The surface this nanobody covers on the large ribosomal subunit protein mL53, from Unionidae, joins a hydrophobic helix face, adjoining strands and two loops, one of which displays a tyrosine. The target sequence may represent only one domain. All structures here are modelled, and every effect on binding comes from computation rather than experiment.

Target: MSLKIKQAIGTLLQTFHLRAIKNFKFSFDPYGNNTRSVRDMVFHMHSPRILQTNQNCSMKVNVMSDKSEPRIDITFVDGHKVLFKTENLTTLDILQRLKTFNAEKDPKKDENAAEAVAATKKGKIARKK

Starting nanobody: EVQLVESGGGLVQAGGSLRLSCAASGRTSSIIDVGWFRQAPGKERTFVARINFDDDSTYYADSVKGRFTISRDNAKNTVYLQMNSLKPEDTAIYYCAAAEFSRYGRINVYWGQGTQVTVSS

Predicted starting complex, target first:
Amino acid sequence: MSLKIKQAIGTLLQTFHLRAIKNFKFSFDPYGNNTRSVRDMVFHMHSPRILQTNQNCSMKVNVMSDKSEPRIDITFVDGHKVLFKTENLTTLDILQRLKTFNAEKDPKKDENAAEAVAATKKGKIARKK
Amino acid sequence: EVQLVESGGGLVQAGGSLRLSCAASGRTSSIIDVGWFRQAPGKERTFVARINFDDDSTYYADSVKGRFTISRDNAKNTVYLQMNSLKPEDTAIYYCAAAEFSRYGRINVYWGQGTQVTVSS
């Protein structure tokens, strides 16, 4: 069970991108309880491969002193804002939901769909980029 | 990795003062927060005070506000807890803790071994 969860996290991270995300804000008390998933997300989102997917995405780690619940605030490039209250969310939960938002909001999605349509129809004019 | 060593504990009369020190060594440049915690016999470890290394902002437990002051020196490797108007209820082992944000994105917490403070009436 936990091995399958680790493999699922790894798979999600391999294709994870920041293209649709304008900023991440991670807020938690580092001495507090129930901070494993927010700390894992800080670690994963700061990996060099993921950072390179959008060098304009800002990352802020906000150390809380008031024992507030851990949370992640995300602003997407289209202005949409999402809040994860991470106390009862696993790393897998968060990544799965972010994958959905990323798929909906990926600017390359429309480009890739147009290229796929051109490839399946008779349009021979190459938009192969 | 970070190592923390507390010092300055001891026996003091109620109403007296004591100053604790927390000396940090190792990878100290990535420390983002240092805190003091205490544990009385048979009780859980509880928060006392902390200082944020980015802006030097401080936060205190209600039970020590106005009596205790957390600070750090200009070298930024030592954090102090000035304890004034001590009460028998302040008797505990005092622990220093540091939070580190490593260059690889890990948030780690390190604990010292503790120093005993005993306040006699």
């Amino acid at each position: 069970m936990s091995l399958k969860i680790k493999q699922a996290i790894g798979t999600l991270l391999q294709t994870f991108h920041l293209r649709a995300i304008k900023n991440f804000k991670f807020s938690f008390d580092p001495y507090g309880n129930n901070t494993r998933s927010v700390r894992d997300m800080v670690f994963h989102m700061h990996s060099p491969r993921i950072l390179q997917t959008n060098q304009n995405c800002s990352m802020k780690v906000n150390v809380m002193s008031d024992k507030s619940e851990p949370r992640i605030d995300i602003t997407f490039v289209d202005g949409h804002k999402v809040l994860f209250k991470t106390e009862n969310l696993t790393t897998l939960d968060i990544l799965q939901r972010l994958k959905t938002f990323n798929a909906e909001k990926d600017p390359k999605k429309d480009e890739n769909a147009a290229e796929a349509v051109a490839a399946t129809k008779k349009g021979k004019i190459a938009r192969k980029k | 990795e970070v190592q923390l060593v507390e010092s300055g504990g001891g026996l003091v009369q109620a109403g007296g003062s004591l100053r604790l020190s927390c000396a940090a060594s190792g990878r100290t440049s990535s420390i983002i927060d240092v805190g003091w915690f205490r544990q009385a016999p048979g009780k859980e470890r509880t928060f006392v005070a902390r200082i944020n290394f980015d802006d030097d902002s401080t936060y205190y437990a209600d039970s020590v506000k106005g009596r205790f002051t957390i600070s750090r020196d200009n070298a930024k490797n030592t954090v102090y807890l000035q304890m004034n108007s001590l009460k028998p209820e302040d008797t505990a082992i005092y622990y220093c803790a540091a939070a580190e944000f490593s260059r690889y994105g890990r948030i780690n917490v390190y604990w010292g071994q503790g120093t005993q403070v005993t306040v006699s009436s």

Residues are numbered sequentially along each chain, not by an antibody scheme. At the start, the binder's CDR3 lies along the helix carrying target R39, V42, F43 and H46. Its CDR2 meets target D29 and the loop from M64 to D66, and several binder residues surround target Y31. All substitutions are in the binder. Each mutant is compared with the parent, the best design so far, which is initially the starting nanobody.

## G35L, Y59H and F101H

Would a mutant with G35L, Y59H and F101H outcompete the parent for the target?

Prediction: No, it would plausibly lose by a wide margin. In the parent, G35 grazes target Y31, Y59 rests on target S65 and D66, and F101 lies against target V42, H46 and V61. Leucine may crowd the tyrosine, and histidine is more polar than the phenylalanine it replaces. The mutant has no reliable modelled pose, so these are inferences from the old contacts.

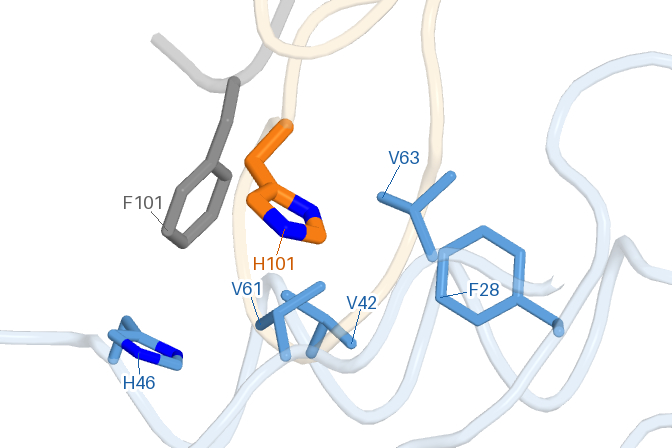
F101H overlaid on the parent's pose near target V42, H46 and V61, with the old side chain gray, the new one orange and target residues blue. The close-ups each come from a single predicted structure, whose polar contacts are dashed; the description keeps to bonds found in a majority of the models.

## I32V, D33E and Y104F

Do I32V, D33E and Y104F together improve, impair or maintain binding?

Prediction: They likely impair it severely, leaving no dependable pose. The parent's I32 and D33 both touch target V63, and D33 hydrogen-bonds to target Y31, partly through its backbone. Glutamate's extra length could upset this geometry while valine shortens the reach to V63. Y104 only brushes target F43.

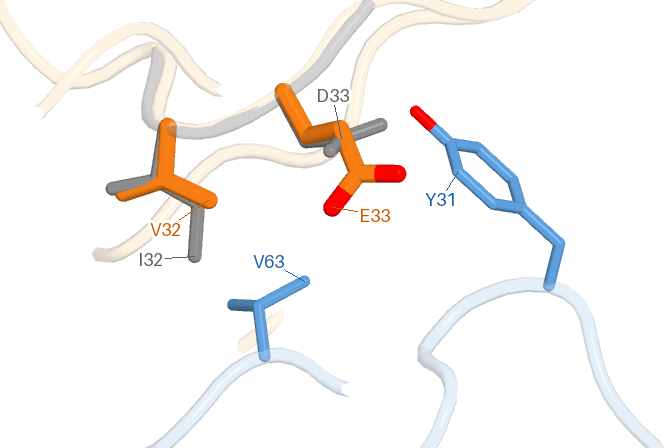
D33E and I32V overlaid on the parent's pose beside target Y31 and V63.

## G35Y and V109F

Could G35Y with V109F cost the binder some of its grip?

Prediction: Yes, the computed grip loosens greatly, and the binder finds no clear placement. G35 sits at the edge of target Y31, and V109 leans on target P30 and Y31. Adding aromatic rings at both positions may fill the space that the target's own ring needs.

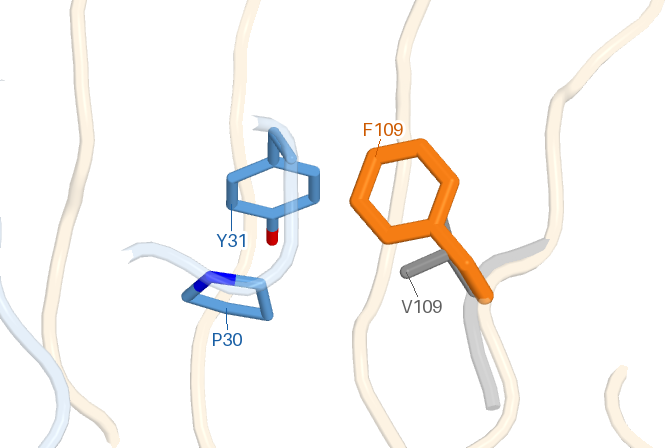
V109F overlaid on the parent's pose next to target P30 and Y31.

## V34L and F101T

Were the binder to carry V34L and F101T, how would it fare?

Prediction: Likely far worse than the parent, with its pose left uncertain. V34 has only a glancing contact with target Y31, whereas F101 spans target V42, H46 and V61. A small, polar threonine probably cannot cover that largely hydrophobic patch, though leucine at 34 may share the blame.

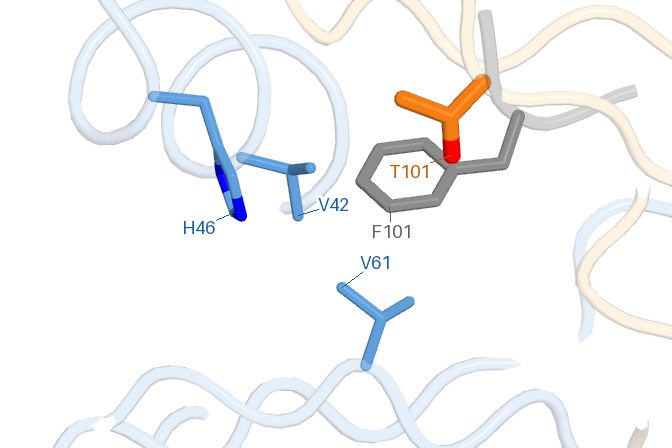
F101T with target V42, H46 and V61.

## G105S and R106H

Consider G105S with R106H: does the pair raise, lower or preserve binding?

Prediction: It lowers the computed binding. The parent's G105 forms a backbone-to-backbone hydrogen bond with target F43. S105 loses that bond and instead presses against target F43 and H46. H106 touches F43 as the arginine does, and binder I107 gains contact with target V42. The added packing may not repay the lost bond, but the histidine's effect cannot be separated out.

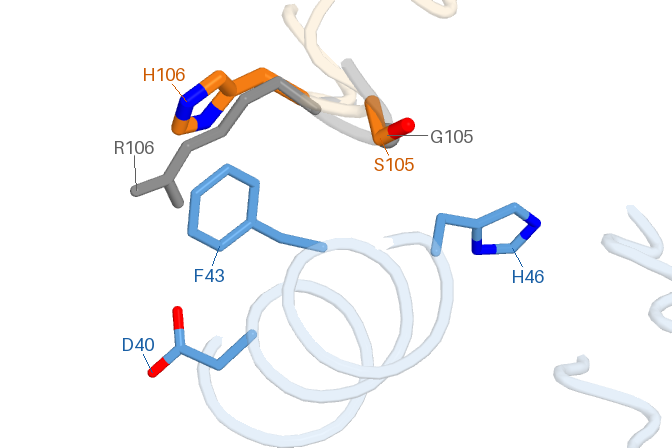
G105S and R106H beside target D40, F43 and H46.

## D33V and Y59L

Would a mutant with D33V and Y59L outcompete the parent?

Prediction: No, it would plausibly fall far behind, and its position on the target is unresolved. Valine has no polar side chain to take over D33's hydrogen bonding with target Y31. Leucine removes the ring that Y59 lays against target S65 and D66. Either loss could matter.

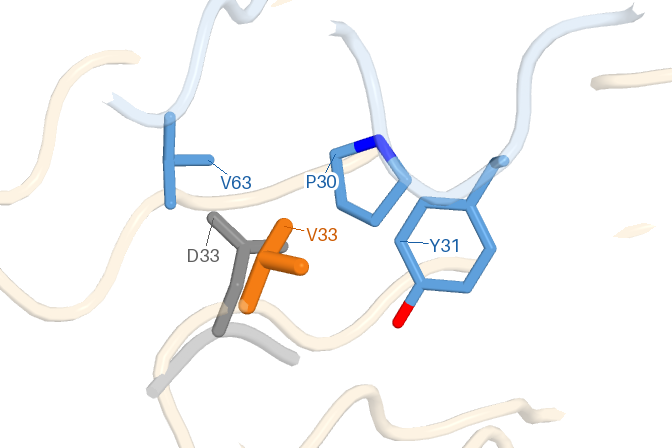
D33V with target P30, Y31 and V63.

## G35E, R50Y and A97V

Is binding improved, impaired or maintained by G35E, R50Y and A97V?

Prediction: It is likely much impaired, and no trustworthy pose emerges. The parent's R50 forms a salt bridge with target D29, hydrogen-bonds to the backbone of target M64, and lies against target Y31 and S65. Tyrosine cannot supply that positive charge. G35E and A97V also add bulk beside Y31, and the glutamate may bring an unwelcome negative charge near D29.

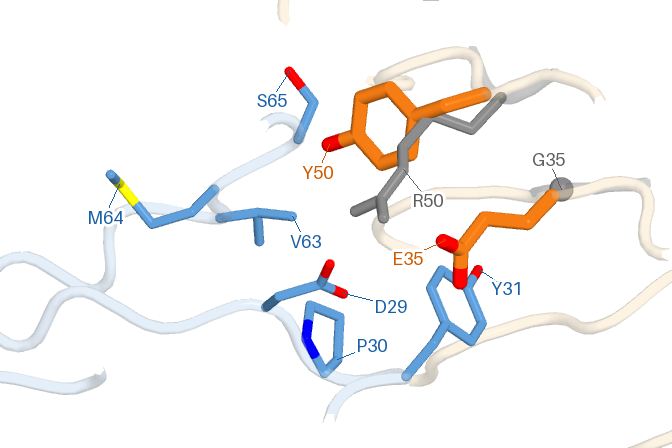
R50Y and G35E overlaid on the parent's pose near target D29, Y31, M64 and S65.

## R50K, Y59W and R106Y

Could R50K, Y59W and R106Y weaken the binder's hold?

Prediction: Yes, the modelled hold weakens drastically, with no settled pose. Lysine keeps R50's charge but lacks the flat, branched tip that may let arginine reach target D29 and M64 at once. The other substitutions enlarge the ring beside target S65 and D66 and replace the arginine on target F43, so lysine is only one suspect.

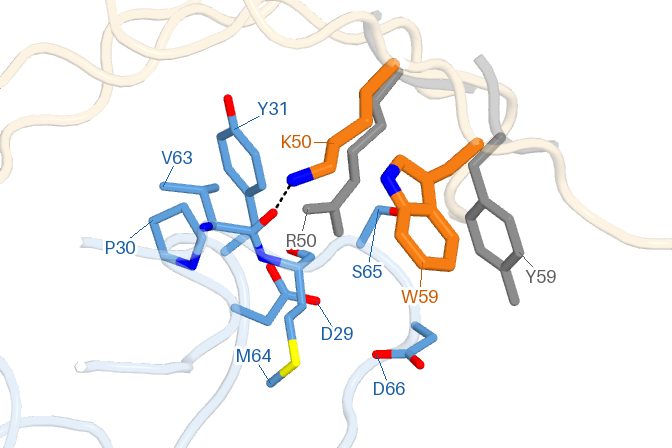
R50K and Y59W among target D29, Y31, M64, S65 and D66.

## Y59F and A97L

How would a binder carrying Y59F and A97L fare against the target?

Prediction: Likely much worse than the parent, and it cannot be placed with confidence. Y59F removes just a hydroxyl beside target S65 and D66. A97L is the bigger change, putting a long, branched side chain where a methyl group meets target Y31. Crowding there is a reasonable guess.

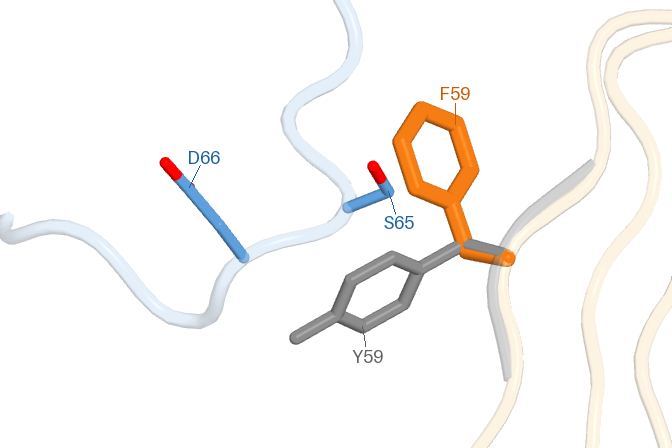
Y59F overlaid on the parent's pose beside target S65 and D66.

## G105R and V109T

Does G105R with V109T raise, lower or preserve binding?

Prediction: It roughly preserves the computed binding, and the parent stays. In place of glycine's backbone-to-backbone bond, R105 makes a hydrogen bond to the backbone of target F43 and stretches over target F43, H46 and S47. T109 keeps valine's contact with target Y31 but loses target P30. Binder I107 trades packing against target R39 for a backbone hydrogen bond to it. Gains and losses may cancel, and position 105 appears to have room for a long side chain.

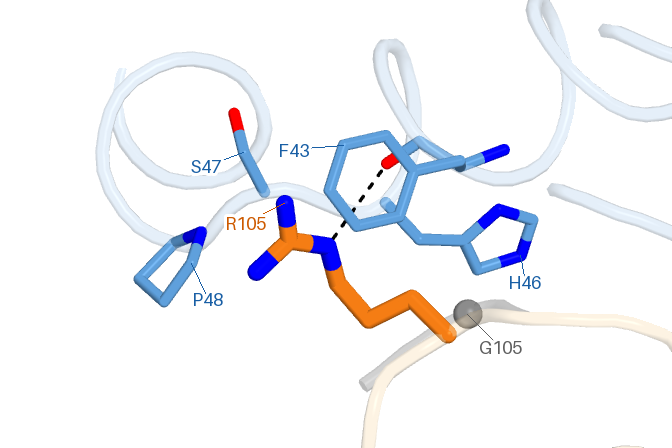
G105R with target F43, H46, S47 and P48.

## D33W and Y59Q

Would the D33W and Y59Q mutant beat the parent to the target?

Prediction: No, it would plausibly lose heavily, having no convincing pose. Tryptophan puts a large ring system where the short D33 fits against target Y31 and V63, probably disturbing the hydrogen bonds to Y31. Glutamine gives up Y59's aromatic surface beside target S65 and D66.

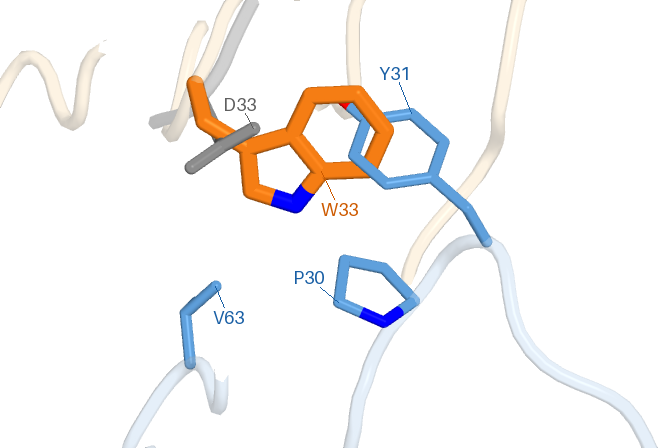
D33W overlaid on the parent's pose near target P30, Y31 and V63.

## A99V, R106W and I107Y

Do A99V, R106W and I107Y improve, impair or maintain binding?

Prediction: They likely impair it greatly, and the model offers no firm placement. A99 nestles against target P30 and Y31, with its backbone hydrogen-bonded to Y31. I107 meets target F28 and R39, and R106 covers target F43. All these positions grow bulkier, which could push CDR3 off the surface.

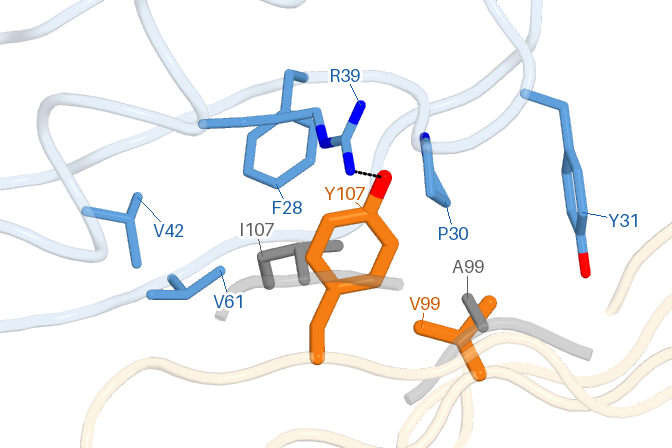
I107Y and A99V near target F28, P30, Y31 and R39.

## R106L and V109Y

Could R106L and V109Y loosen the binder's grip?

Prediction: Yes, the expected grip is far looser, and the pose is in doubt. Leucine removes the charge and some of the length of R106, which lies on target F43. Tyrosine, like the earlier phenylalanine, may be too large for V109's place against target P30 and Y31.

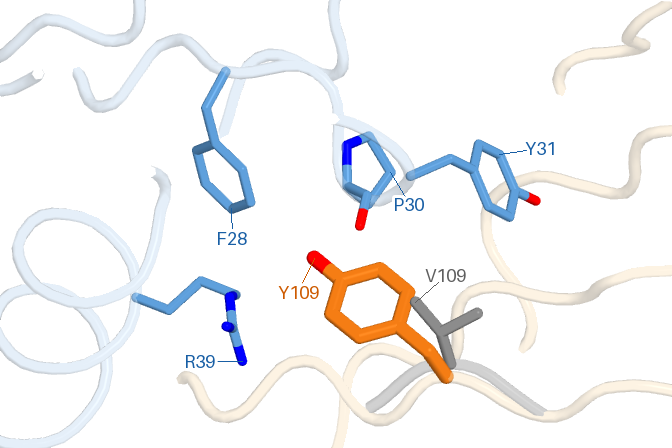
V109Y overlaid on the parent's pose near target F28, P30, Y31 and R39.

## I32E and G35S

With I32E and G35S, how would the binder compare with the parent?

Prediction: Likely far worse, with no reliable arrangement on the target. I32 makes a hydrophobic contact with target V63, a poor partner for a charged glutamate. Serine is a small addition at 35, but even that may intrude on target Y31.

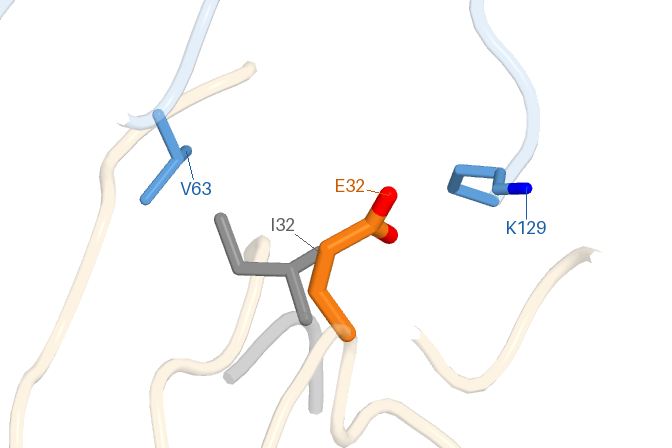
I32E with target V63 and K129.

## D54E and S102D

Consider D54E with S102D: is binding raised, lowered or preserved?

Prediction: The computed binding is raised, and this mutant becomes the parent. Neither position holds a steady contact with the target before or after, so the contacts do not explain the gain. A longer acidic side chain in CDR2 and an added negative charge in CDR3 might suit a target rich in lysine and arginine, or might alter how the loops sit.

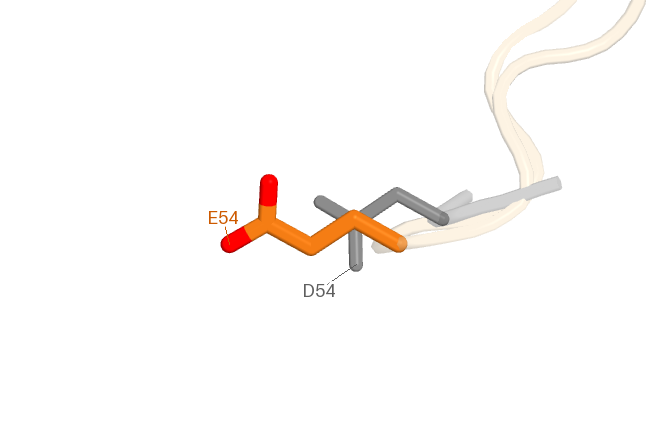
D54E, with no target residue close enough to be drawn.

## Y59W and Y104F

Would adding Y59W and Y104F let the binder outcompete its parent?

Prediction: Yes, plausibly it would, and both substitutions are carried forward. In this parent Y59 no longer touches the target steadily, while the larger W59 just reaches target V63 and S65. F104 brushes target F43 as the tyrosine does. Such light contacts explain little. Both substitutions also appear in earlier mutants that fare badly, which suggests that their companions or the older background are responsible there.

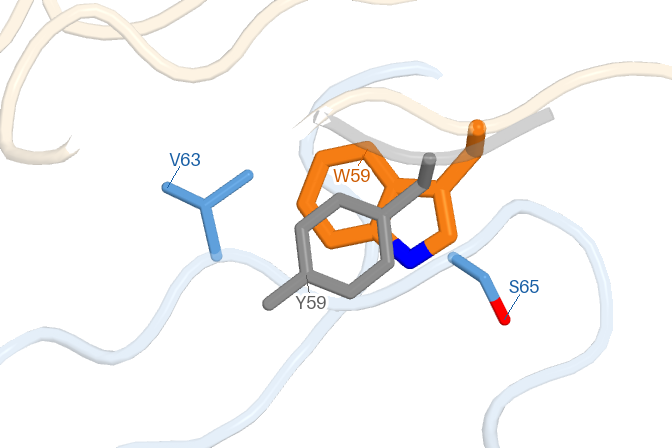
Y59W beside target V63 and S65.

## V34I, F53G and G105A

Do V34I, F53G and G105A improve, impair or maintain binding?

Prediction: They likely improve it, making this mutant the new parent. G105 by now only skims target V42, F43 and H46, whereas A105 settles against H46. I34 grazes target Y31 as valine does, position 53 has no steady contact either way, and binder V109 loses target P30. Alanine may add useful packing with no backbone bond left to lose, but the gain belongs to the whole set.

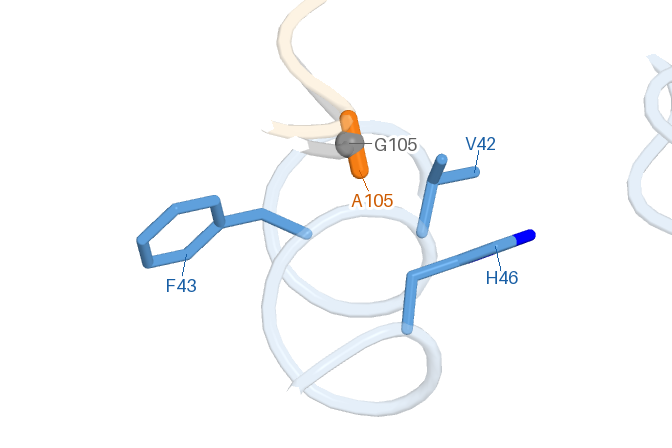
G105A with target V42, F43 and H46.

## R50L and F101H

Could R50L and F101H cost the binder some of its grip?

Prediction: Yes, the modelled grip loosens sharply and no credible pose remains, so the parent stands. Leucine can make neither R50's salt bridge with target D29 nor its hydrogen bond to target M64. Histidine again puts a smaller, polar ring where F101 covers target V42, H46 and V61.

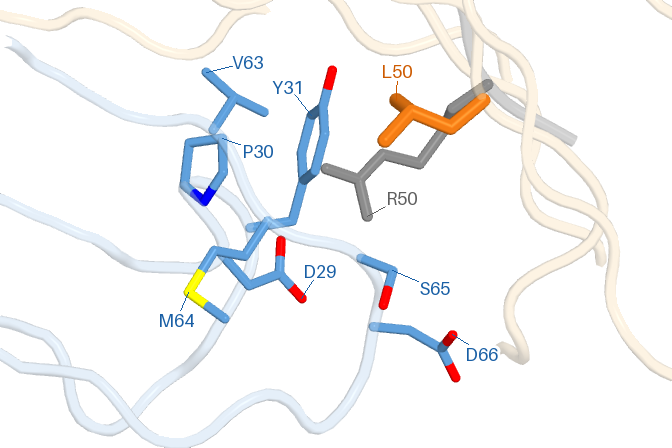
R50L overlaid on the parent's pose near target D29, Y31, M64 and S65.

## What the target wants

The best design carries V34I, F53G, D54E, Y59W, S102D, Y104F and G105A, and its predicted binding is far better than at the start.

Final nanobody: EVQLVESGGGLVQAGGSLRLSCAASGRTSSIIDIGWFRQAPGKERTFVARINGEDDSTWYADSVKGRFTISRDNAKNTVYLQMNSLKPEDTAIYYCAAAEFDRFARINVYWGQGTQVTVSS

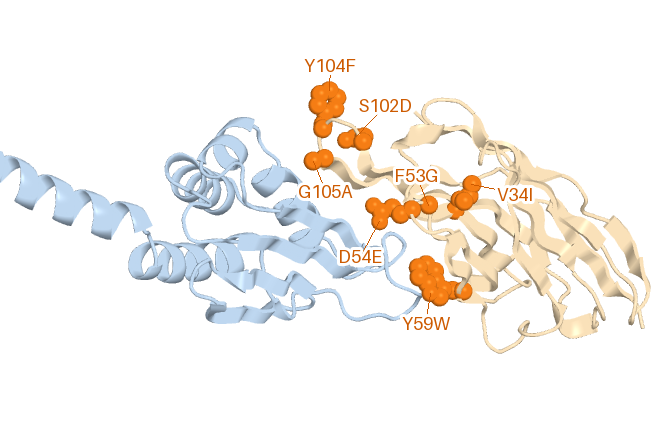
The whole final complex, with the target pale blue, the binder pale orange and side chains that differ from the start as orange spheres.

This complex is modelled with confidence. In it, binder E54 forms a salt bridge with target K60, a contact not seen when the substitution first appears. Binder W59 rests on target V63, M64 and S65, and the framework's F47 meets target D66.

The predictions favor keeping a close fit around target Y31: binder D33 for hydrogen bonding, F37 for aromatic packing, glycine at 35, alanines at 97 and 99, and a compact side chain at 109. They also favor arginine at 50 for target D29 and M64, and phenylalanine at 101 for target V42, H46 and V61. Binder I32 on target V63, R106 on target F43, and I107 on target F28 and R39 complete the main contacts.

The predicted gains come around the rim, in mutants that include an acidic residue at 54 and 102, a large aromatic at 59 or alanine at 105. No substitution is tested alone, so these preferences are inferences from combinations. On that evidence, the predictions favor refining the edges while avoiding extra bulk at 35, 97, 99 and 109, polar replacements for I32 or F101, and any exchange of D33 or R50, even one that keeps the charge.